# Interface edits to a minibinder against a bacterial transcription elongation factor

The starting design was a 66-residue, three-helix minibinder that rested its first and third helices against a transcription elongation factor from Pseudomonadota. All structures were modelled, and every effect on binding is a prediction rather than a measurement.

Target sequence: MNPHIAHLTRHDVRRLMRLIDNMAPGSRDAEHLDRLIDKLQAGEELQPGVVPRDLVTMHSVALLFDMDSNRRMECTLVLPGDADASAGCISVLAPLGTALFGARVGDLIEVDLPSGMRHWRVESLLYQPEAAGDFDL

Starting binder sequence: EFKLSEEQREELLEKFEIFYLYSNDERDLVRFIRYMMKKFGVEDDEETVKELVALFNEFMKRIRER

A model of the two together, with the target as the first chain:
Amino acid sequence: MNPHIAHLTRHDVRRLMRLIDNMAPGSRDAEHLDRLIDKLQAGEELQPGVVPRDLVTMHSVALLFDMDSNRRMECTLVLPGDADASAGCISVLAPLGTALFGARVGDLIEVDLPSGMRHWRVESLLYQPEAAGDFDL
Amino acid sequence: EFKLSEEQREELLEKFEIFYLYSNDERDLVRFIRYMMKKFGVEDDEETVKELVALFNEFMKRIRER
């Protein structure tokens, strides 16, 4: 099922909307960014202290199962300036990052590439700032 | 005007897909392109960088054409 309503923290909604508002005009033509914007606008803001432990938030570390290669990858969801493929740091504005933001453990993640559609499953969440009490991250 | 071997071009396109998954920052793209140019022994000049940025954008457009 592809729900149109994600549960999001207020902190993440605010910072990501500001980030998008500050993007260069030419950057707005990516389809995955439209989906992120829809998610931010339609999402339900969580009450303080009520963050599900299986929710992928900013700075969360997720273990993804790559269903096409049968390999696992550890990914950290980061702001764009911190992206680093060799460290597993995925920009929230990149296609994989936009799909991961607001996902839940067990969700299917799909990204379309020139070589074809790629598929991951969110296998587990290794770190979530909110669960660890890191509310300022 | 430079030329990549078929093997170099294939490697570049594969790495473009990996880059696309992880980043959408234009400065990161330029840094990545310069890294690949150095790896391939291609002279680092602004025109070649622009040509490879255009190649990246053309390659990613193929998503919409399918």

On binder helix 1, Leu21 and Tyr22 formed backbone-to-backbone hydrogen bonds with target Leu96 and Ser91, respectively. Binder Tyr20 and Leu21 covered a hydrophobic patch including target Pro95, Leu113 and Trp120, while binder Glu17 hydrogen-bonded to target Ser115. Helix 3 leaned on the target loop around Pro114.

## Mutant 1

Met60 to Leu, Arg64 to Lys and Arg66 to Lys together reduced predicted binding relative to the starting design. Position 60 lost its packing against target Pro114. Arg66 had formed a salt bridge with target Asp112 and hydrogen-bonded to the Leu113 backbone, whereas lysine engaged Pro114 instead. Even conservative edits apparently loosened helix 3, and they were not kept.

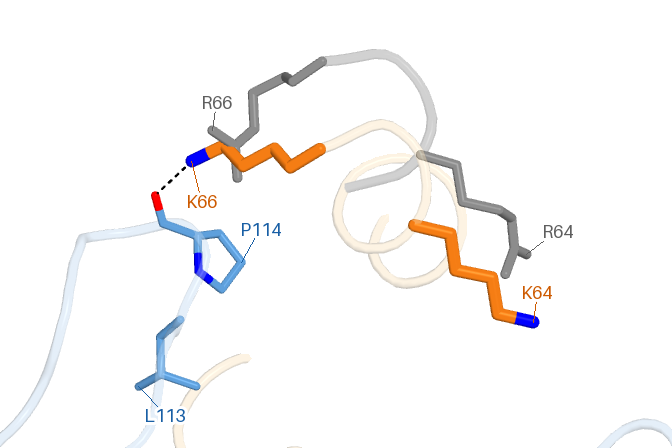
Binder Arg66 to Lys and Arg64 to Lys near target Leu113 and Pro114, with the old binder overlaid on the new pose (old side chains gray, new orange, target residues blue). The close-ups each come from a single predicted structure, whose polar contacts are dashed; the text goes by what most predictions agree on, which may be fewer bonds.

## Mutant 2

With Glu17 to Asp and Asp25 to Tyr, the modelled interaction became much weaker, and no reliable binding arrangement emerged. Glu17 had bonded to both the side chain and backbone of target Ser115, which the shorter aspartate may not reach. Asp25 had only grazed target Pro80, but a bulky ring there could also have interfered.

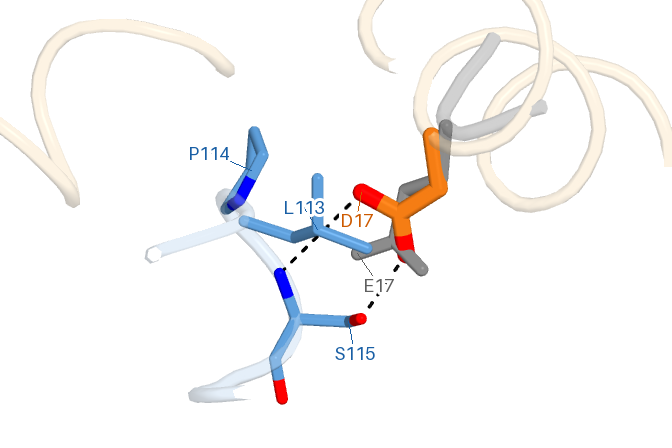
Binder Glu17 to Asp beside target Leu113, Pro114 and Ser115.

## Mutant 3

The mutant combining Tyr20 to Ile, Tyr22 to Ile and Met60 to Thr greatly underperformed in silico and could not be placed with confidence. Tyr20 had covered target Pro95 and Leu113, Tyr22 target Ala85, Gly88 and Ile90, and Met60 target Pro114. Smaller, β-branched side chains probably filled these surfaces poorly and may have strained the helices.

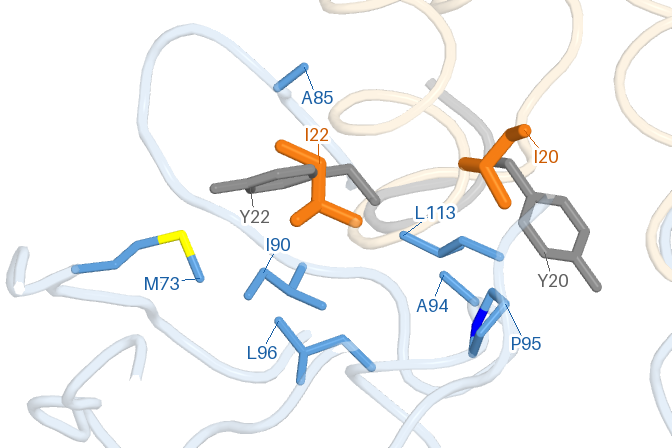
Binder Tyr22 to Ile and Tyr20 to Ile among target Ala85, Ile90, Pro95 and Leu113.

## Mutant 4

Leu21 to Met, Tyr22 to Arg and Ile63 to Phe improved predicted binding, and this mutant became the running best. Positions 21 and 22 kept their backbone hydrogen bonds. Met21 still lay against target Leu113 and Trp120, although packing with Leu96 and Val111 lapsed. Arg22 retained contact with target Ile90 and added a hydrogen bond to the Ala85 backbone, while Phe63 covered the same loop residues as isoleucine.

Binder Phe19 and Asp28 also gained contacts with target Ala85. A firmer hold around that residue may explain the gain, although no edit was tested alone.

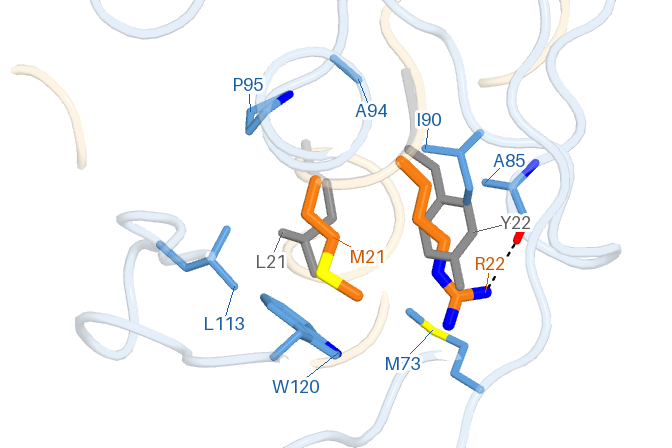
Binder Tyr22 to Arg and Leu21 to Met with target Ala85, Ile90, Leu113 and Trp120.

## Mutant 5

Asp25 to Asn, Asp28 to His and Phe59 to Thr sharply reduced predicted binding, leaving the binder's placement uncertain. Despite lying near the like-charged target Asp84, binder Asp28 had hydrogen-bonded to the target's Ala85 backbone. Disturbing that bond, or removing the Phe59 ring from target Pro114, may have been costly.

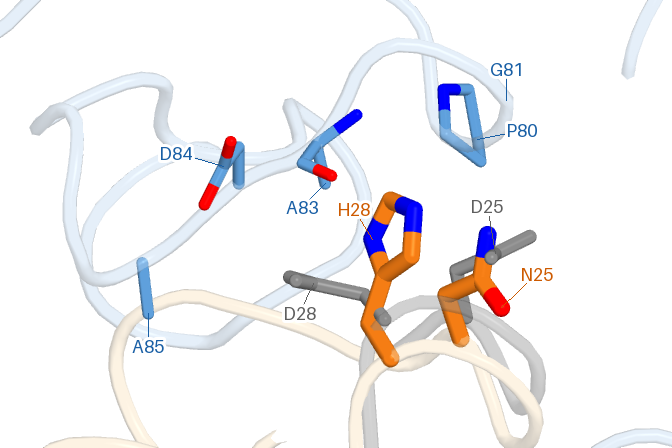
Binder Asp28 to His and Asp25 to Asn near target Pro80, Asp84 and Ala85.

## Mutant 6

After Phe32 to Val and Asn57 to His, predicted binding was essentially unchanged, and the running best stood. Neither position touched the target consistently before or after, which probably explains the tolerance.

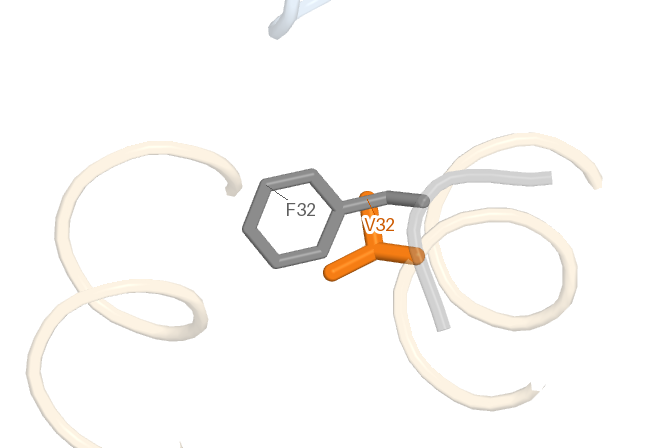
Binder Phe32 to Val, with no target residue near enough to be drawn.

## Mutant 7

Glu17 to Asp, Ser23 to Glu and Asn24 to Arg made the modelled interaction far weaker, with no dependable complex. Position 17 was again shortened. In addition, large charged residues entered a binder loop where Ser23 had skimmed the surface and Asn24 had bonded to target Ser91, so crowding may have contributed.

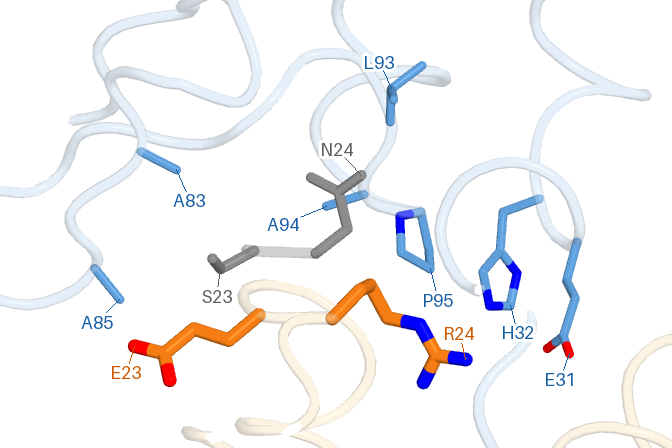
Binder Asn24 to Arg and Ser23 to Glu near target Glu31, His32, Leu93 and Ala94.

## Mutant 8

The pair Asn24 to Asp and Arg31 to Asn performed about as well as the running best in silico and was not adopted. Aspartate, similar in shape to asparagine, preserved the hydrogen bond to target Ser91 and the packing against Leu93. Position 31 lost its bond to the target's Ala83 backbone, suggesting that this contact was dispensable.

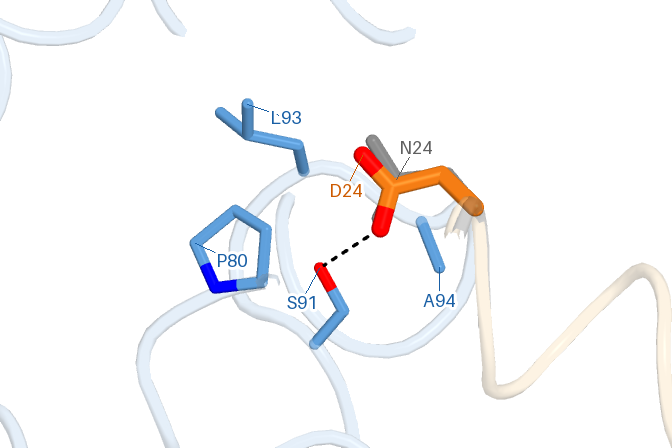
Binder Asn24 to Asp beside target Ser91 and Leu93.

## Mutant 9

With Glu17 to Pro, Arg31 to Ser and Phe59 to Asp, predicted binding was greatly reduced, and the model found no convincing arrangement. Proline cannot reproduce glutamate's hydrogen bonds to target Ser115 and tends to disrupt helices. A charged aspartate also seemed a poor substitute for the ring against target Pro114.

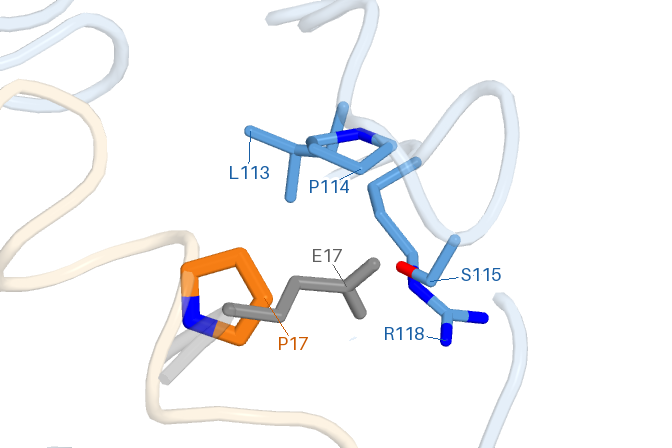
Binder Glu17 to Pro near target Leu113, Pro114, Ser115 and Arg118.

## Mutant 10

The mutant carrying Ser23 to Ala, Asn24 to Tyr and Asp28 to Met underperformed by a wide margin in silico. Ala23 brushed the same residues as serine, but Tyr24 lost the hydrogen bond to target Ser91, and Met28 made no lasting contact with the target's Ala83 to Ala85 stretch. Binder Phe19 and Arg31 also lost contacts there. Compact polar residues therefore seemed better suited to positions 24 and 28.

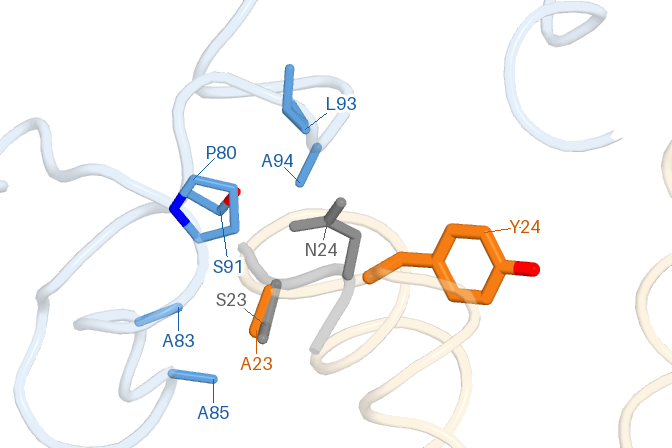
Binder Ser23 to Ala and Asn24 to Tyr with target Ala85, Ser91, Leu93 and Ala94.

## Mutant 11

Glu17 to Tyr, Arg27 to Glu and Phe59 to Leu weakened the modelled interaction severely, and the binding geometry was unresolved. The edits removed both the carboxylate that engaged target Ser115 and the ring on target Pro114. These were likelier causes than the loss of Arg27, which had scarcely reached target Gly81.

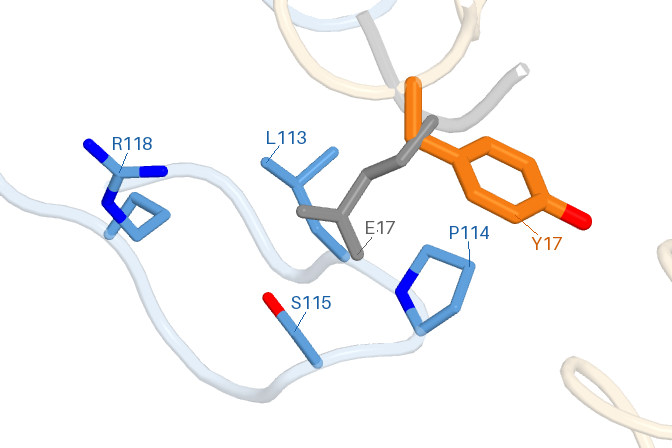
Binder Glu17 to Tyr, overlaid on the earlier design's pose, near target Pro114, Ser115 and Arg118.

## Mutant 12

With Tyr35 to Arg and Asp45 to Thr, the modelled interaction got stronger, and both edits were carried forward. Tyr35, on helix 2, had made no stable contact, whereas arginine formed a salt bridge with target Asp84 and both bonded to and packed against Ser86. Position 45 remained off the interface, so the long, positively charged side chain was the more plausible contributor.

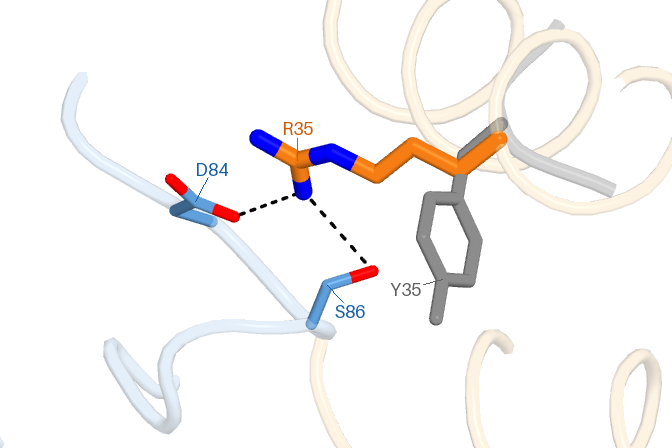
Binder Tyr35 to Arg with target Asp84 and Ser86.

## Mutant 13

Glu17 to Phe, Arg35 to Phe and Phe59 to Met reduced predicted binding steeply and gave no trustworthy placement. Phenylalanine could supply neither the hydrogen bonds to target Ser115 nor the salt bridge to target Asp84, so two polar anchors were probably lost together, along with the ring at position 59.

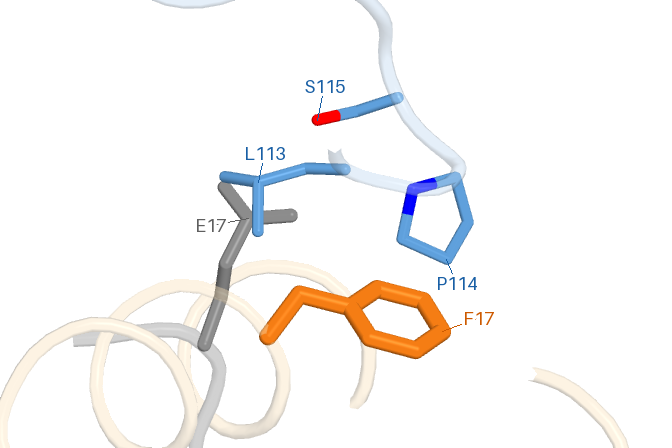
Binder Glu17 to Phe beside target Leu113, Pro114 and Ser115.

## Mutant 14

The combination of Asn24 to Thr, Thr48 to Asn and Phe59 to Tyr outperformed the running best in silico and replaced it. Thr24 hydrogen-bonded to target Asp29 instead of Ser91 and extended its packing from Leu93 to His32 and Ala94. Tyr59 kept a ring on target Pro114, and position 48 stayed uninvolved.

Target Arg28 also gained a salt bridge from binder Glu26 and a hydrogen bond from binder Asn57. The benefit may have come from spreading the interface onto this target helix.

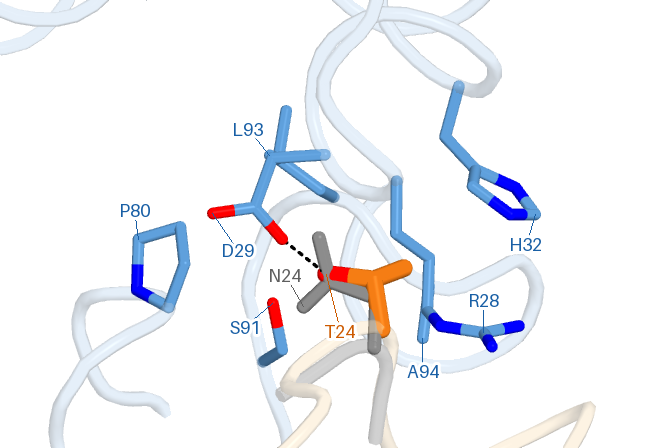
Binder Asn24 to Thr among target Arg28, Asp29, His32, Ser91 and Leu93.

## Mutant 15

Asn57 to His and Lys61 to Glu left predicted binding about the same and were not retained. Histidine preserved the hydrogen bond to target Arg28 and added packing. Glu61 only grazed that arginine, forming no salt bridge despite its complementary charge.

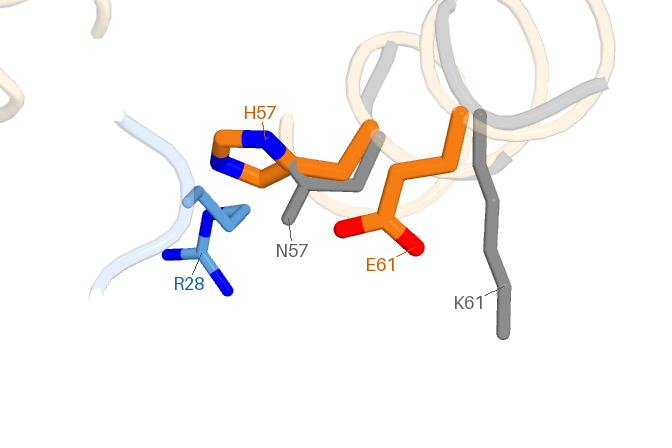
Binder Asn57 to His and Lys61 to Glu near target Arg28.

## Mutant 16

With Phe32 to Tyr, Met60 to Val and Phe63 to Tyr, the modelled interaction held roughly steady, and the running best remained. Either ring at position 32 rested on target Ala85. Val60 lost contact with target Pro114, while target Asp112 gained a backbone hydrogen bond from binder Tyr63 and a salt bridge from binder Arg66. Gains and losses may have cancelled.

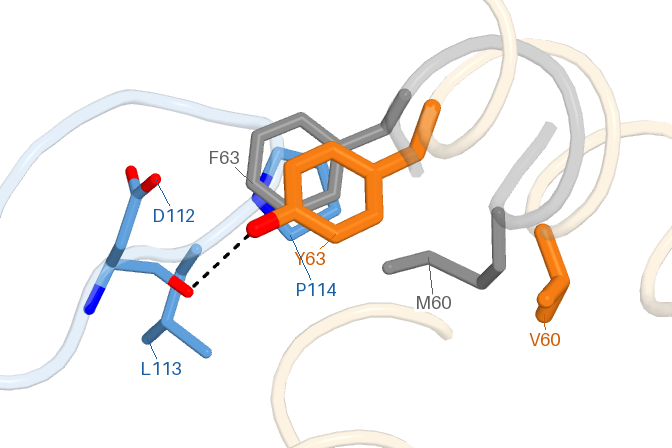
Binder Phe63 to Tyr and Met60 to Val beside target Asp112, Leu113 and Pro114.

## Mutant 17

Glu26 to His, Phe32 to Tyr and Arg66 to Trp reduced predicted binding. His26 lost the salt bridge to target Arg28. This seemed the likeliest cause, because Tyr32 still met target Ala85 and Arg66 had only a glancing contact with target Pro114 to lose.

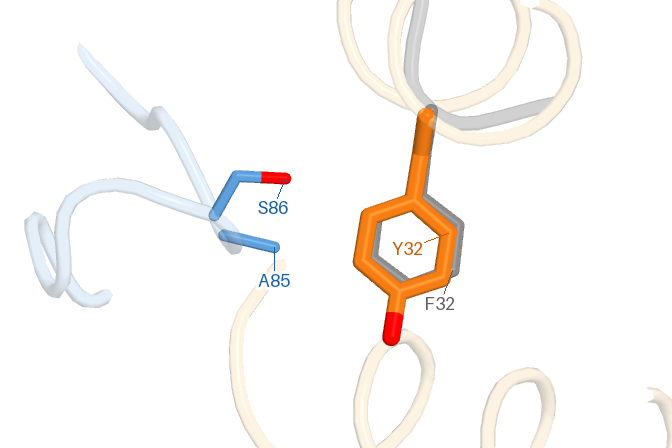
Binder Phe32 to Tyr near target Ala85 and Ser86.

## Mutant 18

The mutant with Arg22 to Lys and Phe63 to Asn underperformed in silico. Lysine added packing against target Met73 but lost arginine's hydrogen bond to the Ala85 backbone. Asn63 bonded to the target's Asp112 backbone but offered less nonpolar surface. Binder Tyr20, Phe32 and Arg35 also lost packing contacts, suggesting a looser fit on both target loops.

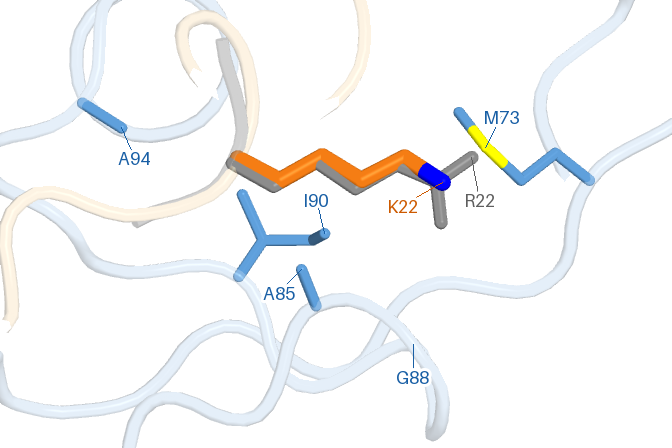
Binder Arg22 to Lys among target Met73, Ala85 and Ile90.

## The resulting design and the target's preferences

Mutant 14 was the best design overall, with predicted binding far stronger than at the start. It carried the edits of mutants 4, 12 and 14: Met21, Arg22, Thr24, Arg35, Thr45, Asn48, Tyr59 and Phe63.

Final binder sequence: EFKLSEEQREELLEKFEIFYMRSTDERDLVRFIRRMMKKFGVEDTEENVKELVALFNEYMKRFRER

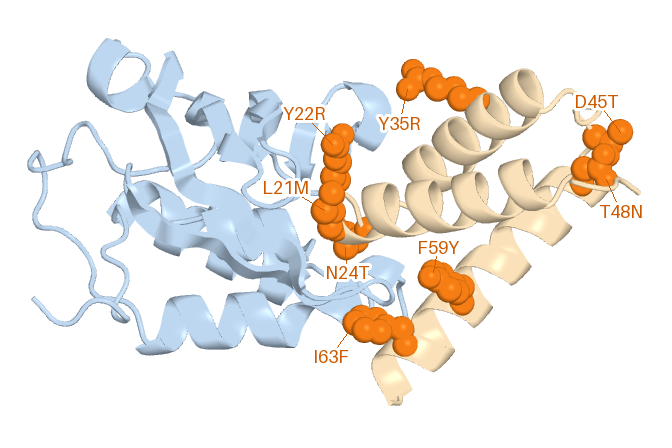
The whole final complex, with the target pale blue, the binder pale orange and side chains that differ from the start as orange spheres.

The predictions favored a hydrophobic center, with binder Tyr20 and Met21 around target Leu113, aromatic rings at binder positions 59 and 63 against target Pro114, and backbone hydrogen bonds to target Ser91 and Leu96. Around it they favored matched polar groups: binder Glu17 at target Ser115, binder Arg22 and Asp28 at the target's Ala85 backbone, binder Arg35 opposite target Asp84, binder Glu26 opposite target Arg28, and a small polar residue such as threonine at binder position 24.

The predictions argued against bulky residues at binder position 24, nonaromatic ones at 59, and removal of the peripheral salt bridges. Every mutant lacking Glu17 also fared far worse in silico, even with aspartate in its place. Because edits always came in groups, each of these preferences remains an inference.